# Fitting a nanobody to a DjlA domain

How does a binder hold a surface that mixes oily side chains, charges and exposed backbone? Burying the oily groups is favorable, but polar groups that give up water need new partners. That is the problem posed by this mostly helical site on a bacterial co-chaperone DjlA N-terminal domain-containing protein.

Target sequence: MEVPMTREDQIQVCKLVAQAIFIDGQLTDNEMQMFDRLLSHFEITPPEKKIIVARNLDDDVSAMAQAIQGEDAKIEALVQLAQAISADGRTTGSERDILLRCAGAMGIPSEKLKEIVAPHMILD

Starting nanobody: QVQLQESGGGLVQAGESLRLSCAASGGTFSIMTMGWFRQAPGKEREFVASIRLNSGRTYAMDFVKGRFTISRDNSKNTLYLQMNSLKPEDTAVYYCAATETIIPLRDEDDVDYWGQGTQVTVSS

Computed backbone of the complex, before any changes:
């Protein structure tokens, strides 16, 4: 029997990716398309989207990452972050820092993080 | 409540320039994303460009890149749209729009506040 990702975790994954793309990252059409695909994948409703993209001055990626409970959701968040950050084949130092801080907040060691994101980017 | 008031519309000849302004009041200007939409006669309203007011990061549609420049003056709580090399196809009512979310303003469903619009007419 498969235990599905909770709705709460799905929303937290979307919030984390939105923060990384729209506040901390380099915004491109590819990143916008990846975000739209993520929302469609989880069938996010318009009221849920408003919650996901709401601006909070105190938002912190580490706190957002800590809110994710399920192991599958943590892995999904890190994969989605890596895809969004590297959409144009480039990664800045600040974007790499976002991944490292999120993995740390999730309790995921650096070596496991490298394995999780290897298909999408290189962490040195 | 945020209130938006556009100005600077009018009648111009093809090839000329025009600058639209949008004064914002009643909110915290620096935490908003603001932008411009336009509606040509008989057409649906369409996104033109947006700017995140705190960082100055912009996003614009391909059809206006190179001709239109969005900017802001945080000291005057004012958004601008500089329109160069105007064409008859640019004839539309131009609307100032704002949202207090982190998303770049591309979809009118994401708009929290609208201005009343200003007419731009470009004669051939």
């Amino acid at each position: 029997m498969e235990v599905p990702m909770t709705r709460e975790d799905q929303i937290q994954v979307c919030k984390l990716v939105a923060q990384a793309i729209f506040i901390d990252g380099q915004l491109t059409d590819n990143e916008m398309q990846m975000f739209d695909r993520l929302l469609s994948h989880f069938e996010i409703t318009p009221p849920e989207k408003k919650i996901i993209v709401a601006r909070n001055l105190d938002d912190d990626v580490s706190a957002m990452a800590q809110a994710i409970q399920g192991e599958d959701a943590k892995i999904e968040a890190l994969v989605q972050l890596a895809q969004a950050i590297s959409a144009d084949g480039r990664t800045t130092g600040s974007e790499r820092d976002i991944l490292l801080r999120c993995a740390g907040a999730m309790g995921i060691p650096s070596e496991k993080l490298k394995e999780i994101v290897a298909p999408h980017m290189i962490l040195d | 409540q945020v209130q938006l008031q556009e100005s600077g519309g009018g009648l111009v000849q093809a090839g000329e320039s025009l600058r639209l302004s949008c004064a914002a009041s009643g909110g915290t200007f620096s935490i908003m994303t603001m932008g411009w939409f336009r509606q040509a006669p008989g057409k649906e309203r369409e996104f033109v460009a947006s700017i995140r007011l705190n960082s100055g990061r912009t996003y614009a549609m391909d059809f206006v890149k190179g001709r239109f420049t969005i900017s802001r003056d945080n000291s005057k709580n004012t958004l601008y749209l500089q329109m160069n090399s105007l064409k008859p196809e640019d004839t539309a009512v131009y609307y100032c729009a704002a949202t207090e979310t982190i998303i770049p303003l591309r979809d009118e469903d994401d708009v929290d506040y609208w201005g009343q619009g200003t007419q731009v007419t470009v004669s051939s």

All structures and binding effects here come from computation, not experiment. Numbering is sequential along each chain, with no antibody scheme. Replacements are always in the binder, and the target's residues are labeled as such. Each trial modifies the baseline, the best design so far.

## 1. Positions 59 and 106

What would you expect from tyrosine 59 to threonine with arginine 106 to asparagine?

Expect weaker binding. In the baseline, Tyr59 in CDR2 hydrogen-bonds to target Asp29, and Arg106 in CDR3 lies against target Met32. Both replacements are shorter and may not reach, though the variant cannot be placed reliably enough to tell. The baseline stays.

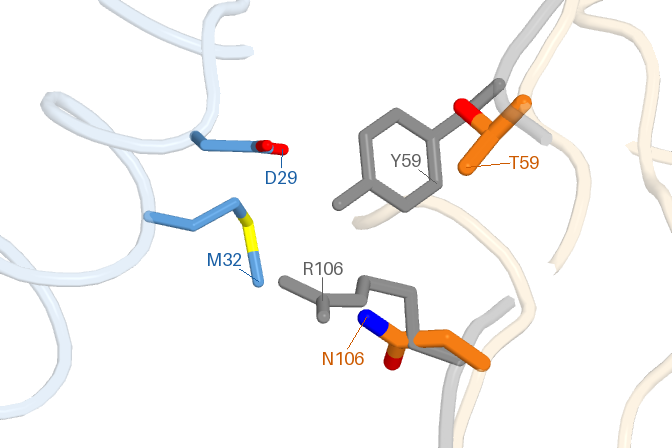
Tyrosine 59 to threonine and arginine 106 to asparagine near target Asp29 and Met32, with old side chains gray, new ones orange and target residues blue. Only one of the repeated predictions is pictured each time, with dashes for its possible hydrogen bonds; a bond that most other predictions lack is treated as absent in the text.

## 2. Position 104

Suppose you can only afford variants that improve binding. Does proline 104 to tyrosine qualify?

It doesn't; predicted binding goes down. Pro104 in CDR3 rests on target Phe22 and Leu27. Tyrosine adds bulk and releases proline's backbone constraint, either of which could spoil the fit, but its position is uncertain. Proline stays.

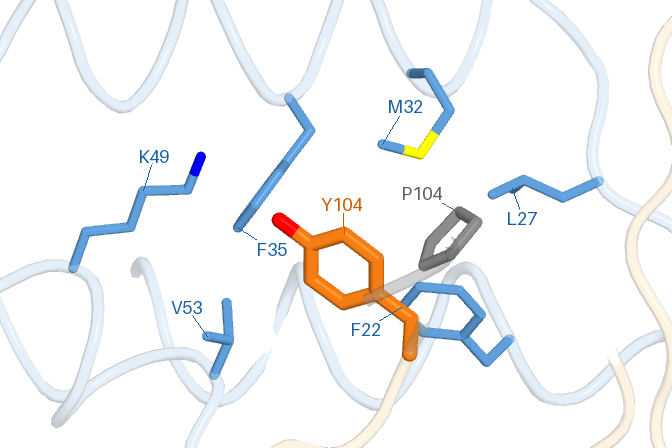
Proline 104 to tyrosine near target Phe22, Leu27 and Met32.

## 3. Positions 31, 57 and 103

What is the likely effect of isoleucine 31 to serine, arginine 57 to lysine and isoleucine 103 to alanine?

A predicted gain. Ile31 in CDR1 contacts target Arg55 and Leu57, whereas serine only grazes Arg55. Lys57 keeps arginine's hydrogen bond to the target's Gly25 backbone, and Ala103 still meets target Val53. Smaller side chains may let the loops settle: Tyr59 now reaches target Leu27, and Asp107 forms a salt bridge with target Lys49. All three enter the baseline.

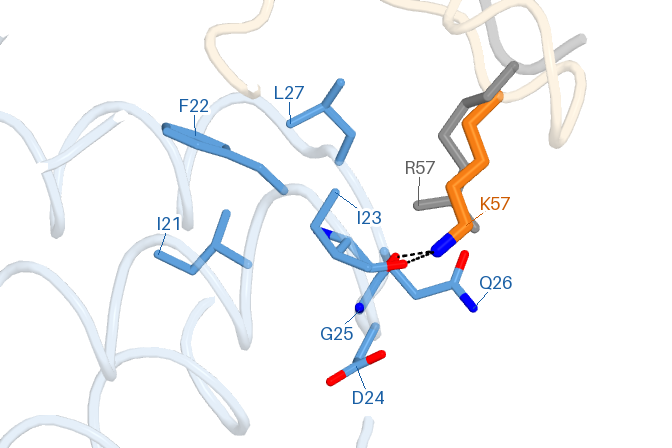
Arginine 57 to lysine beside target Gly25 and its neighbors.

## 4. Positions 52, 53 and 54

Would the binder bind better or worse after arginine 52 to tyrosine, leucine 53 to tryptophan and asparagine 54 to lysine?

Better, by prediction. Tyr52 keeps arginine's packing against target Ile23 but loses its hydrogen bond to the target's Phe22 backbone, which Lys57 takes up. Positions 53 and 54 make no lasting contact before or after. Removing a positive charge from near target Arg55 may help, though no replacement is tested alone. This CDR2 carries forward.

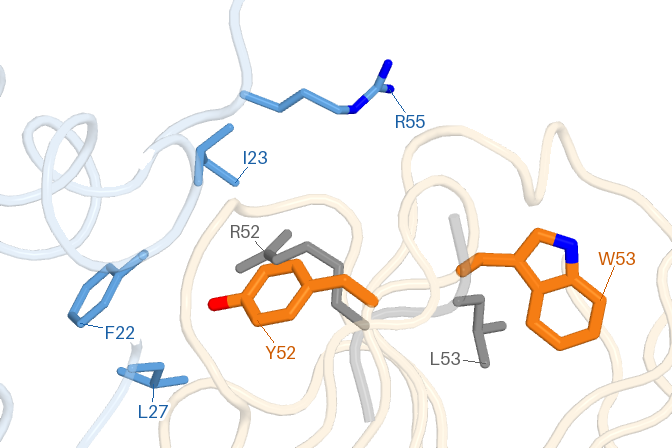
Arginine 52 to tyrosine and leucine 53 to tryptophan near target Phe22, Ile23 and Arg55.

## 5. Positions 52, 59 and 107

Do tyrosine 52 to tryptophan, tyrosine 59 to tryptophan and aspartate 107 to alanine make the binder less effective?

Yes, it is predicted to be less effective. Position 52 moves from target Ile23 to Leu27. Trp59 still touches target Leu27 and Met32 but loses the hydrogen bond to Asp29, and Ala107 cannot pair with target Lys49. The larger rings apparently fail to repay the lost polar contacts. The baseline stands.

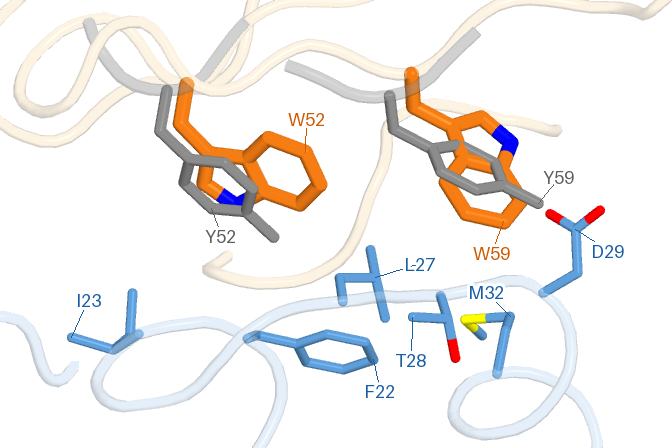
Tyrosines 52 and 59 to tryptophan near target Ile23, Leu27, Asp29 and Met32.

## 6. Positions 31, 101 and 107

What would you expect from serine 31 to alanine, threonine 101 to valine and aspartate 107 to glutamate?

Expect much weaker binding. Two hydroxyls disappear, from Ser31 near target Arg55 and Thr101 against target Val53, while the acid paired with target Lys49 lengthens. No dependable structure emerges, so the cause is unresolved. None is kept.

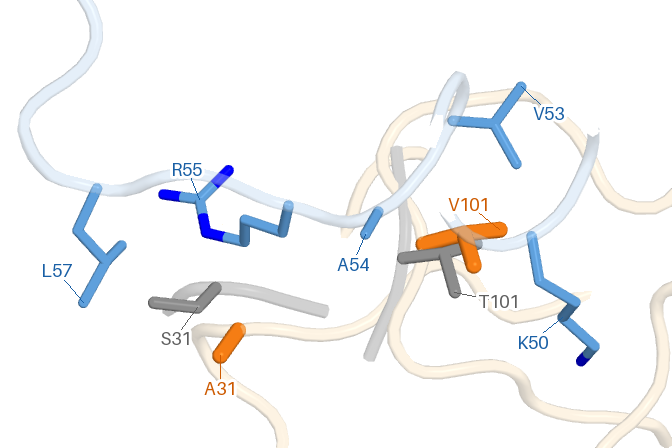
Serine 31 to alanine and threonine 101 to valine near target Val53 and Arg55.

## 7. Positions 31, 57 and 101

Does serine 31 to phenylalanine, with lysine 57 to asparagine and threonine 101 to isoleucine, qualify as an improvement?

It doesn't; predicted binding falls sharply. Lys57 hydrogen-bonds to the target backbone at Phe22, Ile23 and Gly25, a reach asparagine probably lacks. The other replacements add bulk beside target Arg55 and Val53. With the docking uncertain, these remain conjectures. The baseline holds.

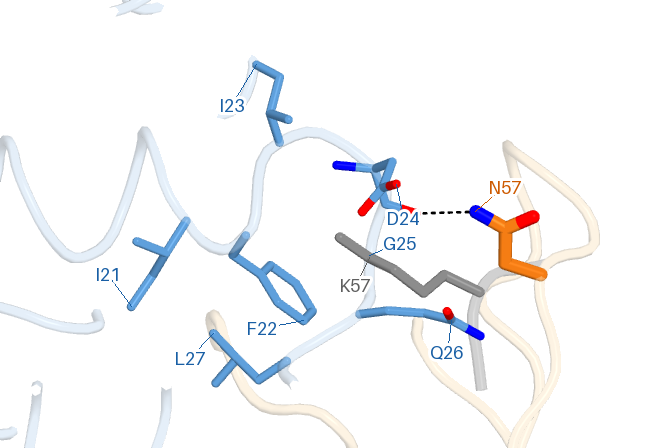
Lysine 57 to asparagine near target Phe22, Ile23 and Gly25.

## 8. Position 102

What is the likely effect of isoleucine 102 to valine?

A predicted loss. Ile102 in CDR3 nestles among target Ala18, Phe22, Ile23, Val53 and Arg55, with a backbone-to-backbone hydrogen bond to Val53. Valine keeps that bond but loses Ala18 and Phe22. One carbon fewer seems to leave this hydrophobic pocket underfilled, so isoleucine stays.

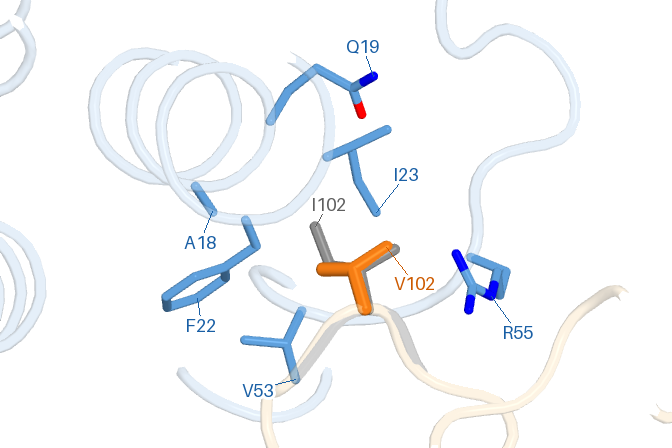
Isoleucine 102 to valine among target Ala18, Phe22, Ile23 and Val53.

## 9. Position 110

Would binding be better or worse after aspartate 110 to asparagine?

Far worse, as modelled. Asp110 in CDR3 forms a salt bridge with target Lys49, which asparagine merely brushes, and Tyr59 loses its packing against target Asp29. The amide has nearly the acid's shape, so the charge is probably what matters. Aspartate stays.

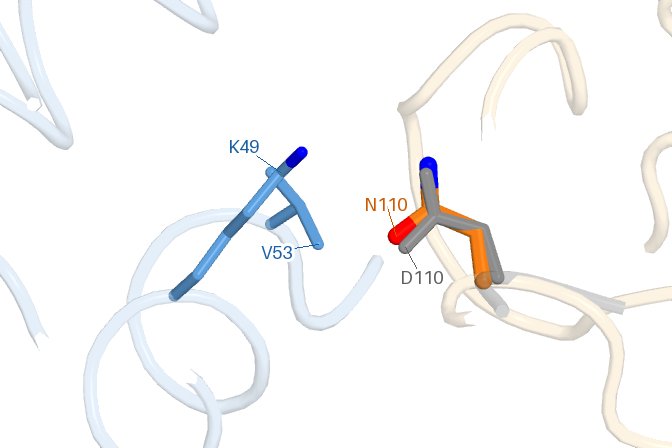
Aspartate 110 to asparagine near target Lys49 and Val53.

## 10. Position 33

Does threonine 33 to serine make the binder less effective?

No, it is predicted to be more effective. Neither CDR1 residue touches the target consistently, so the effect seems indirect, perhaps through room made for CDR2. Tyr52 gains a hydrogen bond to the target's Phe22 backbone and contact with Leu27, and Trp53 reaches target Ile23. Meanwhile Lys57 releases the target backbone at Phe22 and Gly25, and Tyr59 leaves target Leu27. Ser33 joins the baseline.

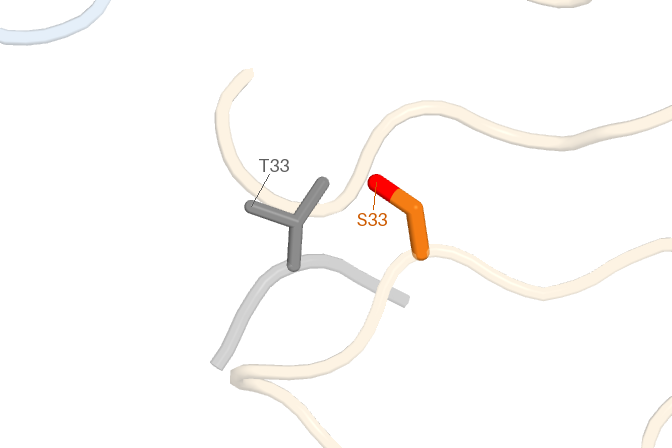
Threonine 33 to serine, with no target residue near enough to draw.

## 11. Position 102

What would you expect from isoleucine 102 to tryptophan?

Expect much weaker binding. Tryptophan keeps the backbone bond to target Val53, but packs only against target Phe22 and Arg55, and Trp53 loses target Ile23. New contacts from Lys54 to target Gly25 and Val111 to target Lys50 do not compensate. The ring is probably too large for the pocket. Isoleucine remains.

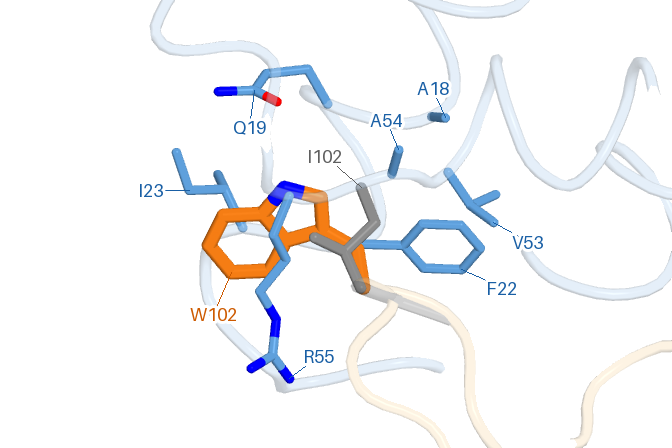
Isoleucine 102 to tryptophan among target Ala18, Phe22, Ile23 and Arg55.

## 12. Positions 31, 52 and 53

Does restoring three starting residues, serine 31 to isoleucine, tyrosine 52 to arginine and tryptophan 53 to leucine, qualify as an improvement?

It doesn't; predicted binding drops steeply. Position 31 loses a backbone hydrogen bond to target Arg55. Arg52 still bonds to the target's Phe22 backbone but misses Leu27, and Leu53 gives up tryptophan's hold on target Ile23 and Arg55. Lys57's salt bridge with target Asp29 also goes, suggesting that these residues support their neighbors. The baseline is unchanged.

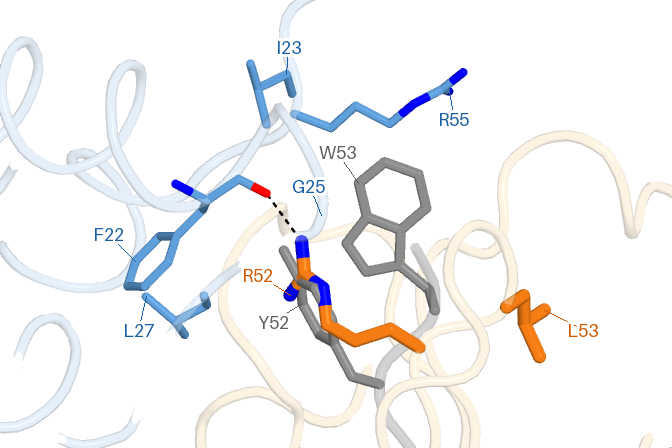
Tyrosine 52 to arginine and tryptophan 53 to leucine near target Phe22, Ile23, Leu27 and Arg55.

## 13. Positions 100, 102 and 103

What is the likely effect of glutamate 100 to arginine, isoleucine 102 to methionine and alanine 103 to glycine?

A large predicted loss. Arg100 forfeits a backbone hydrogen bond to target Arg55 and brings a like charge near it. Gly103 gives up most of alanine's contact with target Phe22 and Val53. Met102 extends isoleucine's contacts to target Gln19 and Ala54, so touching more residues does not rescue this combination. None carries forward.

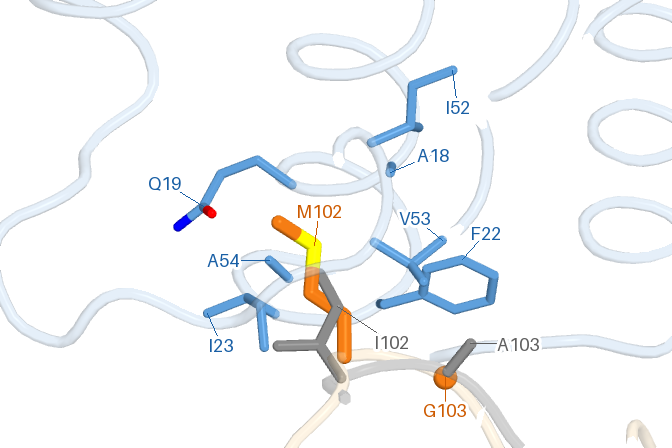
Isoleucine 102 to methionine and alanine 103 to glycine near target Ala18, Phe22 and Val53.

## 14. Positions 31, 52 and 103

Would binding be better or worse after serine 31 to isoleucine, tyrosine 52 to isoleucine and alanine 103 to glutamate?

Much worse, by prediction. Ile31 loses the backbone bond to target Arg55, and Ile52, lacking ring and hydroxyl, only skims target Phe22 and Leu27. Glu103 gains a salt bridge with target Lys49 but sits near target Asp36, which may repel it. The binder shifts, and Trp53 loses its contacts. The baseline stays.

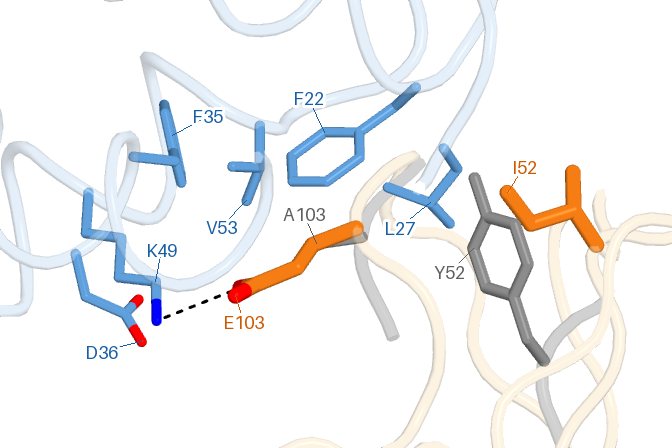
Tyrosine 52 to isoleucine and alanine 103 to glutamate near target Phe22, Leu27, Asp36 and Lys49.

## 15. Positions 99 and 102

Do threonine 99 to valine and isoleucine 102 to phenylalanine make the binder less effective?

Yes, far less effective in the prediction. Thr99 only brushes target Lys50, while Ile102 fills the pocket. A ring that fits poorly would echo trial 11, but the variant's placement is unreliable and valine may contribute. Neither is kept.

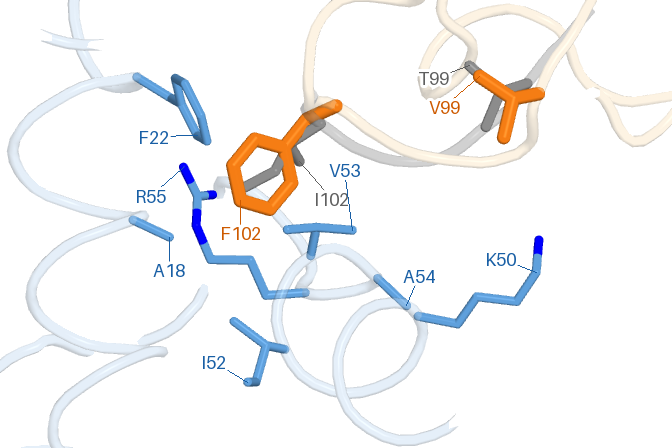
Threonine 99 to valine and isoleucine 102 to phenylalanine near target Phe22, Lys50 and Val53.

## 16. Positions 101 and 105

What would you expect from threonine 101 to glycine with leucine 105 to isoleucine?

Expect stronger binding. Gly101 gives up threonine's packing against target Val53 and its backbone bond to target Arg55, and position 105 makes no persistent contact either way. However, the backbones of Asp109 and Val111 gain hydrogen bonds to target Lys50, perhaps because CDR3 can now settle differently. Both replacements enter the baseline.

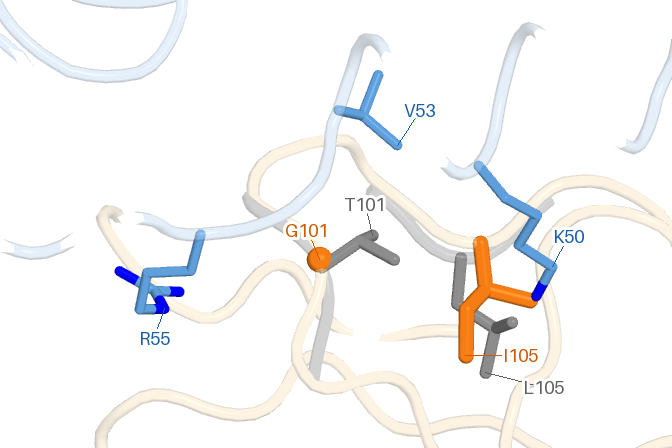
Threonine 101 to glycine and leucine 105 to isoleucine near target Lys50, Val53 and Arg55.

## 17. Positions 52, 57 and 111

Does tyrosine 52 to phenylalanine, with lysine 57 to phenylalanine and valine 111 to leucine, qualify as an improvement?

It doesn't; predicted binding falls a long way. Phe52 lacks the hydroxyl for bonding to the target's Phe22 backbone, and Phe57 cannot pair with target Asp29. Leucine could in principle keep Val111's backbone bond to target Lys50. The lost polar groups are plausible causes, though no trustworthy structure confirms this. The baseline stands.

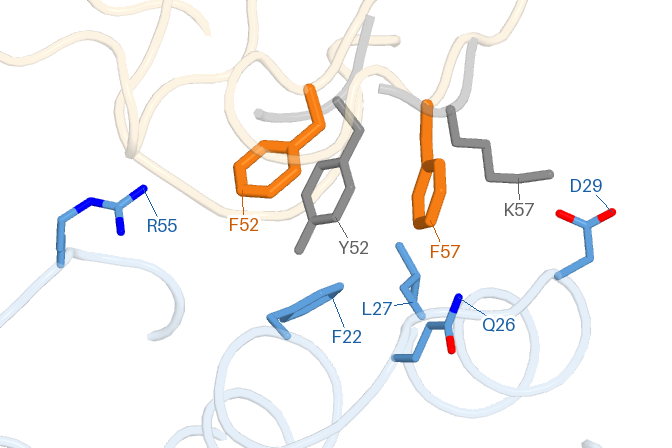
Tyrosine 52 and lysine 57 to phenylalanine, laid onto the baseline's pose near target Phe22, Leu27 and Asp29.

## What this target wants

The best design is that of trial 16, predicted to bind far better than the start and with a confidently modelled interface.

Final nanobody: QVQLQESGGGLVQAGESLRLSCAASGGTFSSMSMGWFRQAPGKEREFVASIYWKSGKTYAMDFVKGRFTISRDNSKNTLYLQMNSLKPEDTAVYYCAATEGIAPIRDEDDVDYWGQGTQVTVSS

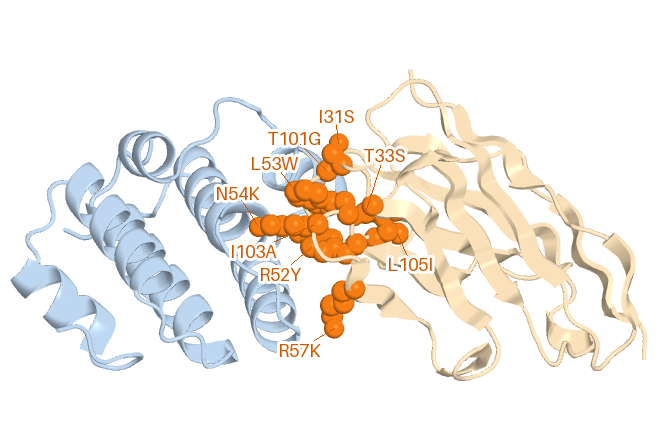
The final complex, with the target pale blue, the binder pale orange and side chains that differ from the start as orange spheres.

The predictions favor a snug hydrophobic center: isoleucine at binder position 102 in the pocket formed by target Ala18, Phe22, Ile23 and Val53, followed by compact Ala103 and Pro104. In CDR2 they favor Tyr52, with its ring on target Leu27 and its hydroxyl available to the Phe22 backbone, and Trp53 against target Ile23 and Arg55.

Around this center they favor complementary charges. Asp110 with target Lys49 has the clearest support, and the final model also pairs Lys57 with target Asp29, Arg106 with target Asp36, and Asp112 with target Lys50. Small residues at binder positions 31, 33 and 101 seem to help the loops settle, although only Ser33 is tested alone.

The predictions disfavor valine or tryptophan at 102, tyrosine at 104 and a neutral amide at 110. Less certainly, they also disfavor trading the binder's hydrogen-bonding and charged groups for hydrophobic bulk.